Design review of an antibody Fv against a nitrate ABC transporter ATPase

The binder covered a patch of helix and adjoining loops on a nitrate ABC transporter ATPase from Coriobacteriia. Part of this surface was hydrophobic, formed by proline, phenylalanine and aliphatic side chains, and part was polar, with an aspartate, a glutamine and a pair of arginines. All structures and binding outcomes described here were computed rather than measured.

The target sequence, which may be one domain of the protein: MTKCMRDVVLEDPMFGEFLVDKGFPFSVENPITELVTFEDVVQMRRLDKDAFLAEYDAYRSNGGRLAEGAGSR

The starting heavy and light variable domains: VH: EVQLVQSGAEVKKPGASVKVSCKASGYTFTDYWMHWVRQAPGQGLEWIGGINLRRLKGFYRRKFQGRVTMTADTSTSTVYMELSSLRSEDTAVYYCARLDLTLQAFDYWGQGTLVTVSS VL: DVQVTQSPSSLSASVGDRVTITCRSSESNKEYPEFIVYSWYLHKPGKAPQLLIYETSNRASGVPDRFSGSGSGTDFTLTISSLQPEDFATYYCQQLFFVISTFGQGTKVEIK

This is the structural model for those sequences.
């Protein structure tokens, strides 16, 4: 993904909500959101990209809520 | 094996522009960001800005906004920093430095390019 | 703007001495503290800066174990446990917030 995080969350607002619920600082109002890509975030936080996106798929299926016991913080 | 090789020293008059190059080798160029840092005589290190090589987008410290442009040529793995409207206080050694996002640090640096601005 | 202040600005010490350099950031209440990291660099005249410590306490590849880093919040330290003649240099701390960098003013270490 080469889009900045601002564009990512504007195109998929539920992903933006997921990121905030996971404790990431990527609201559309934060100027940092314009500087980094999702791939940059994956590298900086050492995320398992596939597992993280699978968690997002579950979040969507759960009506925009984190699964119980997963990533409560 | 990682190397950052910068262009040679420059002498410029006030009001001119300078363009410094930094050629990278030994790694996947677009997986890292490139930053520029300078040191004026008798001073410490000063961050200028950087370029996101996945987006080819420069971002700059407010002090330099409007006078600096950072670009890259991915086919030659080369980053450029152009500084315009030069003043005597821009006399410094200019370094390119690779940002490793996993380390979150500047792990490799170029050898430096002396830019001298004098009347 | 964030300011990063090192202490002392310079020092003289003998070979074998323990040297401690401190680094303090002006912004203790940053909105996203998990995205702020500190690093230390060594810089000798005529040479490129060299990464010593990243993420507060991790030595970069090839850095001798006499160099160690520690700290938390806004207060960070670099320690050289037994100063060697080759350690004459200026040392810089760096705050990195995402990709935005701020360097301290530097600490010049001179060997007596």
């Amino acid at each position: 993904m080469t889009k900045c995080m601002r564009d990512v969350v504007l195109e998929d607002p539920m992903f933006g909500e997921f990121l905030v619920d996971k404790g990431f600082p990527f609201s559309v109002e934060n100027p940092i959101t314009e500087l980094v890509t999702f791939e940059d975030v994956v590298q900086m936080r050492r995320l398992d990209k596939d597992a993280f996106l699978a968690e997002y798929d579950a979040y969507r299926s759960n009506g925009g809520r984190l699964a119980e016991g997963a990533g409560s913080r | 094996e990682v190397q950052l090789v910068q262009s040679g020293a420059e002498v410029k008059k006030p009001g001119a522009s300078v363009k410094v190059s930094c050629k990278a080798s030994g790694y996947t160029f677009t997986d890292y960001w490139m930053h520029w840092v300078r040191q004026a005589p008798g001073q410490g290190l000063e961050w200028i800005g950087g370029i996101n090589l996945r987006r080819l987008k420069g971002f700059y410290r407010r002090k330099f906004q409007g006078r600096v442009t950072m670009t890259a040529d991915t086919s030659t793995s080369t980053v450029y920093m152009e500084l315009s409207s030069l003043r005597s206080e821009d006399t410094a050694v200019y370094y390119c430095a690779r940002l490793d996002l996993t380390l979150q640090a500047f792990d490799y640096w170029g050898q430096g390019t002396l830019v001298t601005v004098s009347s | 703007d964030v300011q990063v202040t090192q202490s002392p600005s310079s020092l003289s010490a003998s070979v074998g001495d323990r040297v401690t350099i401190t680094c303090r950031s002006s912004e203790s209440n940053k909105e996203y503290p998990e995205f702020i990291v500190y690093s230390w660099y060594l810089h000798k005249p005529g040479k490129a800066p060299q990464l010593l410590i990243y993420e507060t306490s991790n030595r970069a590849s090839g850095v001798p174990d006499r160099f160690s880093g520690s700290g938390s919040g806004t207060d960070f330290t670099l320690t050289i446990s037994s100063l060697q003649p080759e350690d004459f240099a200026t040392y810089y701390c760096q705050q990195l917030f995402f990709v935005i960098s701020t360097f301290g003013q530097g600490t010049k270490v001179e060997i007596k």

Residues are numbered sequentially along each chain, without an antibody numbering scheme. At the start, heavy Trp33, Asn52 and Arg54 converged on target Asp40, while heavy Leu101 lay against target Asp40, Gln43 and Met44. Light Tyr32, Phe35 and Phe98 gathered around target Pro25, and light Glu55 formed a salt bridge with target Arg46.

The first design changed heavy Arg54 to Glu in CDR-H2, and for this variant predicted binding was far stronger than the starting design's. The arginine had made a salt bridge with target Asp40 and a hydrogen bond to Gln43. The glutamate gave up both and rested against target Thr2. Elsewhere, light Phe35 gained contact with target Gly23, and light Val99 with target Leu35. Removing the bulky arginine may have let the light chain settle more closely, although the contacts do not fully explain so large a gain. This became the working design.

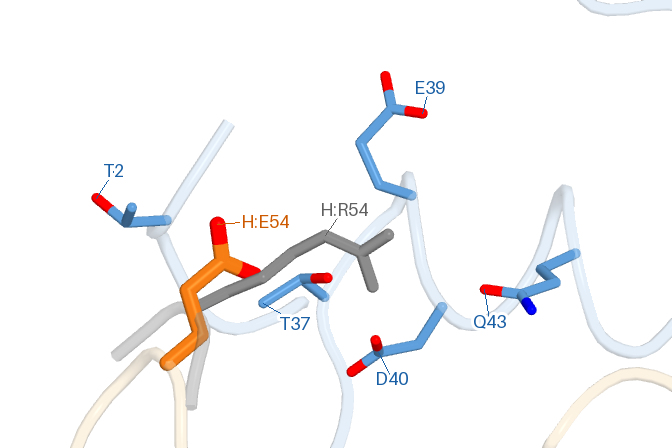
Heavy Arg54 to Glu, with the old side chain in gray, the new one in orange, and target Thr2, Thr37, Glu39, Asp40 and Gln43 in blue. Here and below, any dashes link polar atoms that lie close in one sampled model; the text follows the consensus of the predictions, so the two can differ.

Carrying heavy Leu103 to Ile in CDR-H3, the binder was predicted to attach less firmly than the working design. The leucine had no steady target contact, and the isoleucine only grazed target Arg46. Light Phe97 lost its contact with target Pro25. Branching closer to the backbone may have disturbed the loop and its neighbours. Leucine was retained.

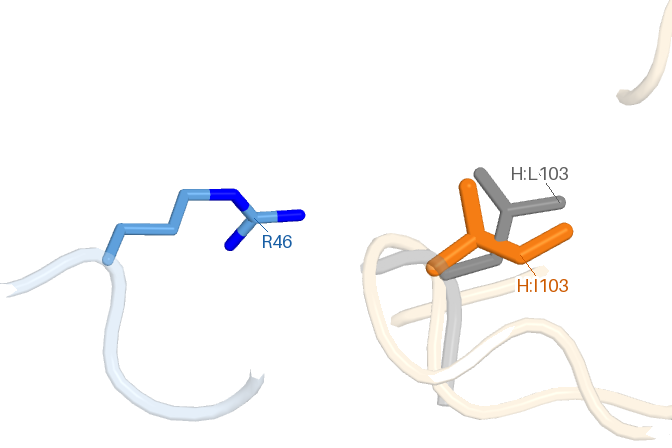
Heavy Leu103 to Ile, shown with target Arg46.

As for heavy Asn52 to Arg in CDR-H2, the binder ended up with worse predicted binding. In the working design the asparagine made only glancing contact with target Leu35 and Asp40. The arginine formed a salt bridge with Asp40, but light Phe97 again came away from target Pro25. The new charge pair apparently did not repay the cost of fitting a much longer side chain here, and the substitution was dropped.

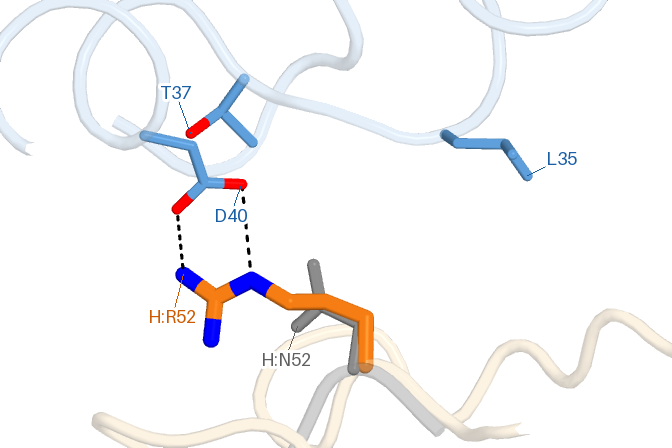
Heavy Asn52 to Arg, shown with target Leu35, Thr37 and Asp40.

For the heavy Arg55 to Asn variant, binding was expected to be weaker than the working design's. This CDR-H2 arginine had hydrogen bonded to the backbone of target Thr2 and lain against Thr2, Cys4 and Thr37. The shorter asparagine bonded to target Asp40 instead, and the binder shifted. Heavy Trp33, Asn52 and Lys57 found new contacts, while heavy Glu54, Leu101 and Thr102 lost contacts with target Thr2, Asp40 and Gln43, respectively. The arginine's reach probably helped hold this edge of the interface, and it was kept.

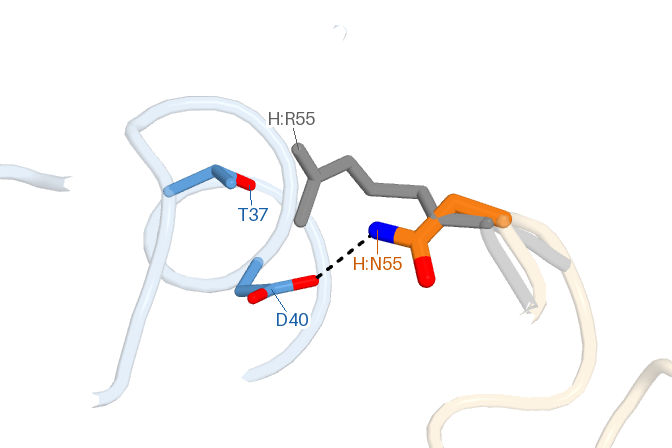
Heavy Arg55 to Asn, with the old binder laid onto the new pose, shown with target Thr37 and Asp40.

With heavy Tyr32 to His in CDR-H1, the binder was predicted to attach about as firmly as before. Neither ring made steady contact with the target, so the exchange had little to act on. The working design kept its tyrosine.

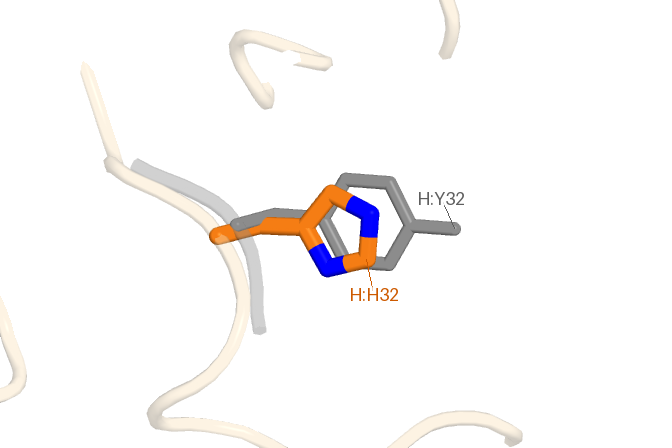
Heavy Tyr32 to His, with no target residue close enough to be drawn.

Changing heavy Leu101 to Asp in CDR-H3 left modelled binding far worse. The leucine had covered target Asp40, Gln43 and Met44 along the helix. The aspartate kept only Met44 of these and formed a salt bridge with target Arg46. The binder moved, bringing heavy Asn52 and Arg55 into polar contact with target Asp40, but taking heavy Glu54 and Arg55 off target Thr2 and heavy Phe59 off target Leu35. A short carboxylate was probably a poor replacement for a hydrophobic cover, especially near the acidic Asp40. Leucine stayed.

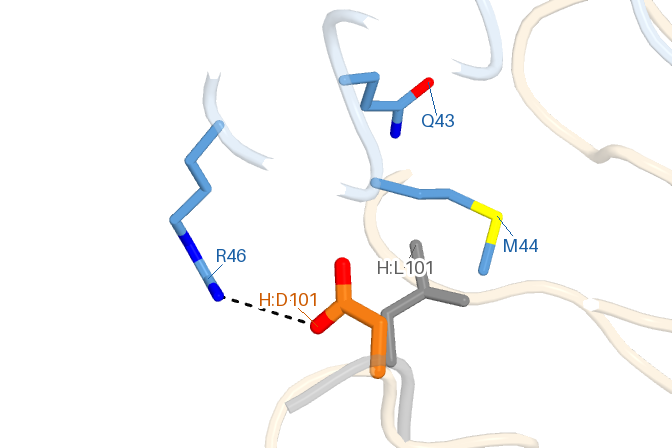
Heavy Leu101 to Asp, with the old binder laid onto the new pose, shown with target Gln43, Met44 and Arg46.

For heavy Trp33 to Arg in CDR-H1, binding was expected to be stronger than the working design's. The tryptophan had by now been resting against target Val36, whereas the arginine formed a salt bridge with target Asp40. Light Phe98 picked up the contact with Val36. Heavy Glu54 loosened from target Thr2, and heavy Thr102 lost a hydrogen bond to target Gln43. Engaging Asp40, removing the large indole, or both could have produced the gain. The working design now carried heavy Arg33 and Glu54.

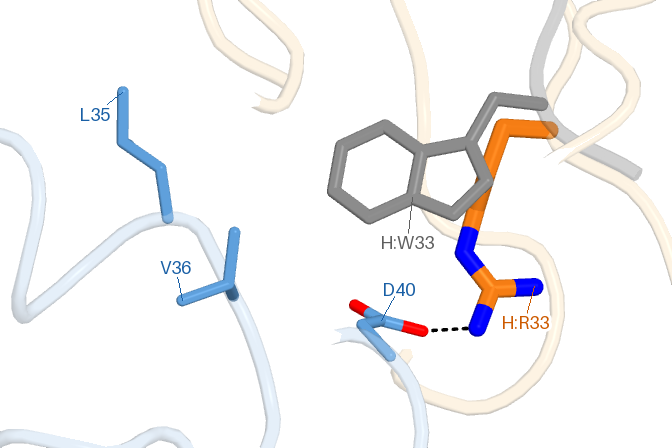
Heavy Trp33 to Arg, shown with target Leu35, Val36 and Asp40.

Carrying heavy Glu54 to Lys, the binder was predicted to hold the target with about equal firmness. Both side chains merely brushed target Thr2. Heavy Arg33 gained a hydrogen bond to the backbone of target Leu35 and heavy Thr102 regained its bond to target Gln43, while light Phe97 left target Pro25. Since reversing the charge mattered so little, the earlier gain here probably owed more to losing arginine than to adding an acid. Glutamate was retained.

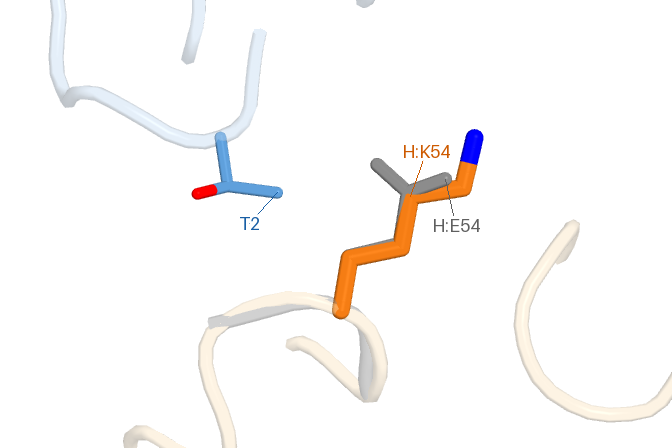
Heavy Glu54 to Lys, shown with target Thr2.

As for heavy Gln104 to Arg in CDR-H3, computed binding ended up worse. The glutamine had both touched target Met44 and hydrogen bonded to its backbone, and the arginine kept the contact without the bond. Heavy Arg33 and light Tyr32 gained hydrogen bonds, but light Glu34 lost its backbone bond to target Arg45, and light Phe35 withdrew from target Gly23 and Pro25. The amide seemed to have the length and geometry to meet the target backbone without unsettling CDR-L1, and glutamine stayed.

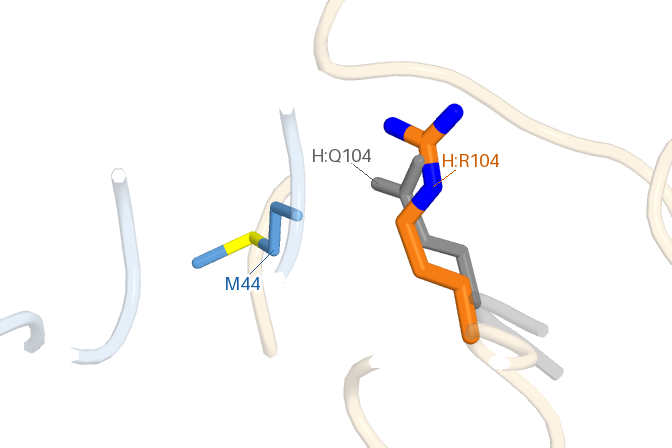
Heavy Gln104 to Arg, shown with target Met44.

For the heavy Phe59 to Ile variant in CDR-H2, predicted binding was weaker than the working design's. Either residue sat against target Leu35. With isoleucine, however, light Val99 lost that same leucine and light Phe97 lost target Pro25, although heavy Arg33 gained a bond to the Leu35 backbone. The broad ring may have supported the packing where the two chains met better than a smaller, branched side chain could. Phenylalanine was kept.

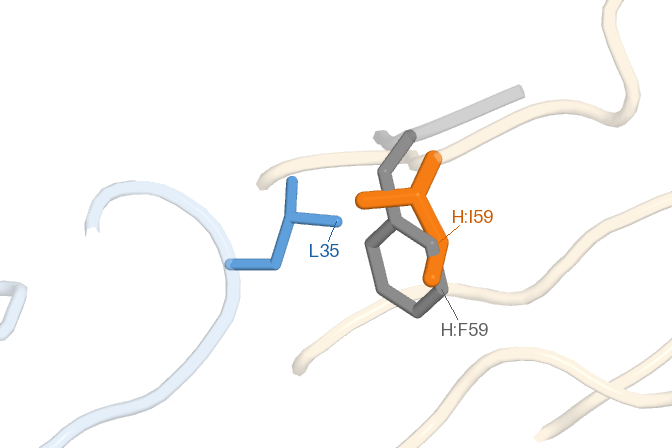
Heavy Phe59 to Ile, shown with target Leu35.

With heavy Arg33 to Phe, the binder was expected to attach about as firmly as the working design. The ring lay against target Asp40 in place of the salt bridge, and light Phe98 lost contact with target Val36. A positive charge therefore appeared unnecessary here. Arginine and phenylalanine both reached Asp40 and both lacked tryptophan's broad double ring, which may be why they fared alike. Arginine remained.

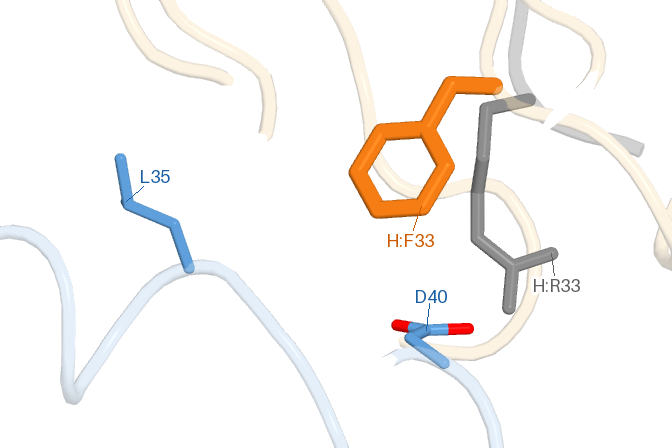
Heavy Arg33 to Phe, shown with target Leu35 and Asp40.

Changing light Phe98 to Met in CDR-L3 left the binder with worse predicted binding. The phenylalanine had nestled among target Pro25, Phe26, Ile32 and Val36. Methionine kept the last three and reached target Met44, but gave up Pro25. Light Phe35 also lost target Gly23 and Pro25, and heavy Arg55 lost target Cys4. New contacts from heavy Arg33, heavy Glu54 and light Glu31 did not compensate. A flat, rigid ring probably fitted this hydrophobic patch better than a flexible chain, and it was retained.

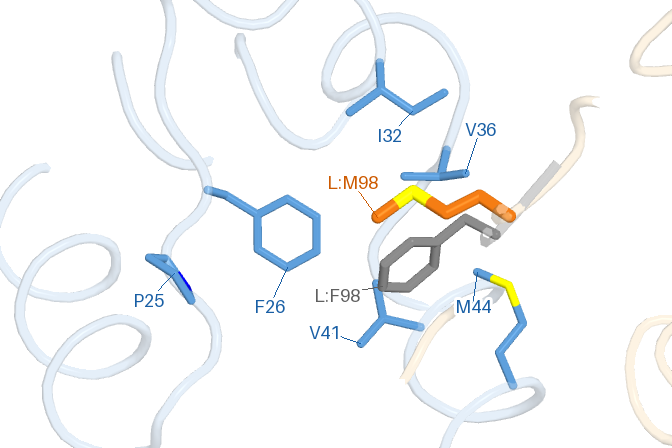
Light Phe98 to Met, shown with target Pro25, Phe26, Ile32, Val36, Val41 and Met44.

For light Phe98 to Lys, binding was expected to be far weaker than the working design's. The variant could not be placed reliably on the target, so its contacts were unknown. A likely cause was the cost of putting a charged amine among the nonpolar side chains that had surrounded the ring. The substitution was dropped.

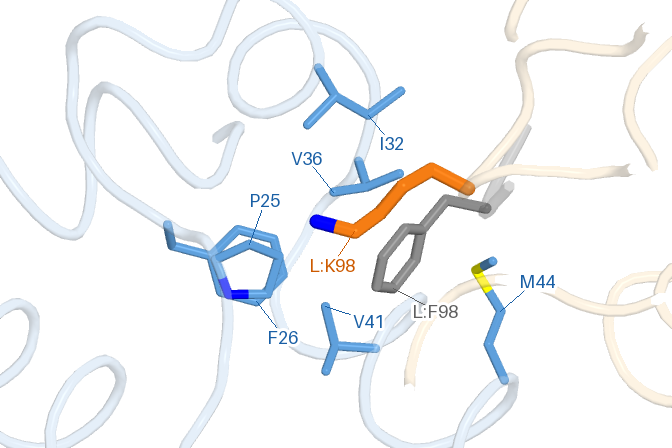
Light Phe98 to Lys, shown with target Pro25, Phe26, Ile32, Val36, Val41 and Met44.

Carrying light Glu34 to Tyr in CDR-L1, the binder was predicted to attach far less firmly. The glutamate had hydrogen bonded to target Arg45 through its own backbone, whereas the tyrosine made only faint contact with that residue. Because any residue there could in principle supply the backbone atoms, the bulky ring may have moved the loop out of bonding position. Glutamate stayed.

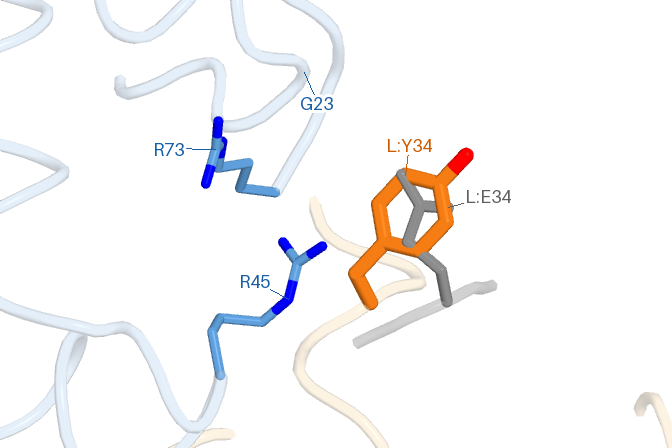
Light Glu34 to Tyr, shown with target Gly23, Arg45 and Arg73.

As for heavy Gln104 to Trp, modelled binding ended up far worse. No dependable arrangement of the complex emerged, leaving the explanation uncertain. Taken with the arginine result, it suggested that the space beside target Met44 suited glutamine and its hydrogen bond to the target backbone, with little room for larger side chains. The working design was unchanged.

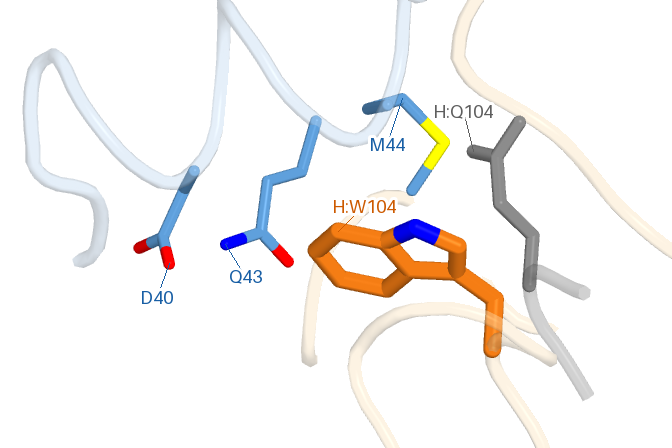
Heavy Gln104 to Trp, shown with target Asp40, Gln43 and Met44.

For the light Glu34 to Met variant, binding was expected to be on par with the working design's. Methionine preserved the backbone hydrogen bond to target Arg45 despite having no charge. Set beside the tyrosine result, this pointed to a need for a flexible side chain that left the backbone in place. Glutamate was carried forward.

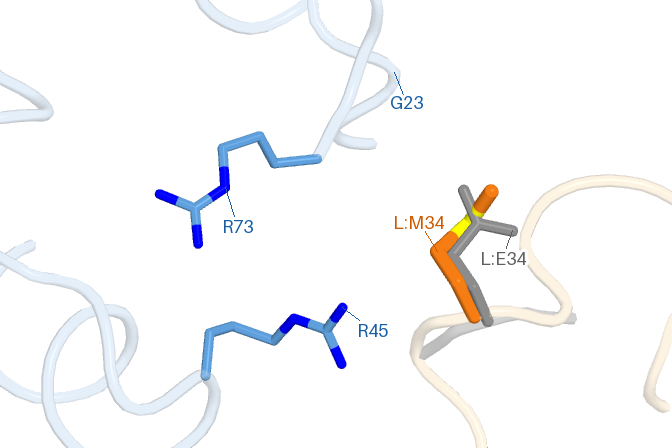
Light Glu34 to Met, shown with target Gly23, Arg45 and Arg73.

With light Tyr32 to Leu in CDR-L1, the binder was predicted to hold the target far less firmly. The leucine still touched target Pro25, as the tyrosine had, and heavy Arg33 gained a bond to the backbone of target Leu35. Light Phe97, however, lost both target Pro25 and Ile32. Aromatic rings stack well against proline, and this one may also have braced the neighbouring CDR-L3. Tyrosine was kept.

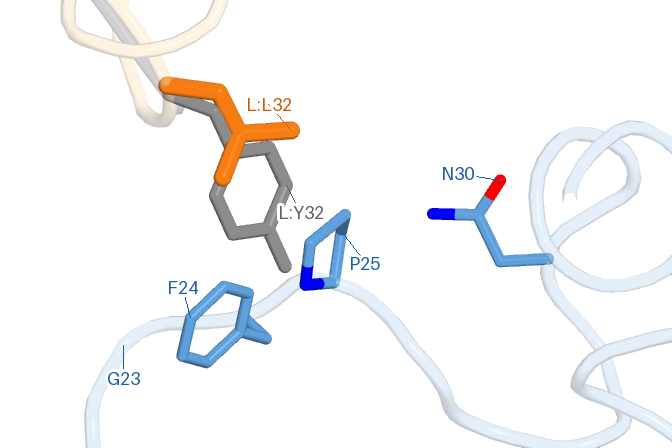
Light Tyr32 to Leu, shown with target Gly23, Phe24, Pro25 and Asn30.

The best design overall combined heavy Arg54 to Glu with heavy Trp33 to Arg. Its predicted binding was far better than the starting design's, and its interface was modelled with confidence.

The final sequence: VH: EVQLVQSGAEVKKPGASVKVSCKASGYTFTDYRMHWVRQAPGQGLEWIGGINLERLKGFYRRKFQGRVTMTADTSTSTVYMELSSLRSEDTAVYYCARLDLTLQAFDYWGQGTLVTVSS VL: DVQVTQSPSSLSASVGDRVTITCRSSESNKEYPEFIVYSWYLHKPGKAPQLLIYETSNRASGVPDRFSGSGSGTDFTLTISSLQPEDFATYYCQQLFFVISTFGQGTKVEIK

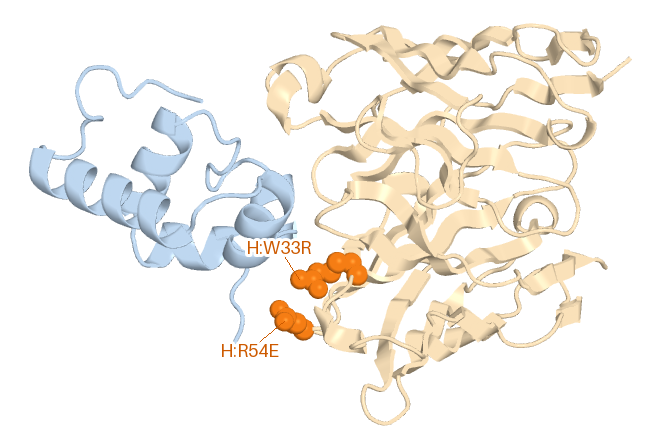
The whole final complex, with the target in pale blue, the binder in pale orange and the side chains that differ from the start as orange spheres.

Against this target, the predictions favored aromatic side chains over the hydrophobic surface: light Tyr32 on target Pro25, light Phe98 among target Pro25, Phe26, Ile32 and Val36, and heavy Phe59 on target Leu35. Light Phe35 and Phe97 belonged to the same cluster but were never varied. Around target Met44, they favored a hydrophobic leucine at heavy 101 and a hydrogen-bonding glutamine at heavy 104, with a long arginine at heavy 55 reaching target Thr2, Cys4 and Thr37. There was more latitude at heavy 33 (Arg or Phe facing target Asp40), heavy 54 (Glu or Lys) and light 34 (Glu or Met, preserving the backbone bond to target Arg45).

The predictions disfavored a charge in place of heavy Leu101 or light Phe98, larger side chains at heavy 104, tyrosine at light 34, isoleucine at heavy 103, tryptophan at heavy 33, and arginine at heavy 52 or 54. A new salt bridge was a poor guide to predicted affinity, which generally fared better when the aromatic packing and the backbone hydrogen bonds at target Met44 and Arg45 stayed intact.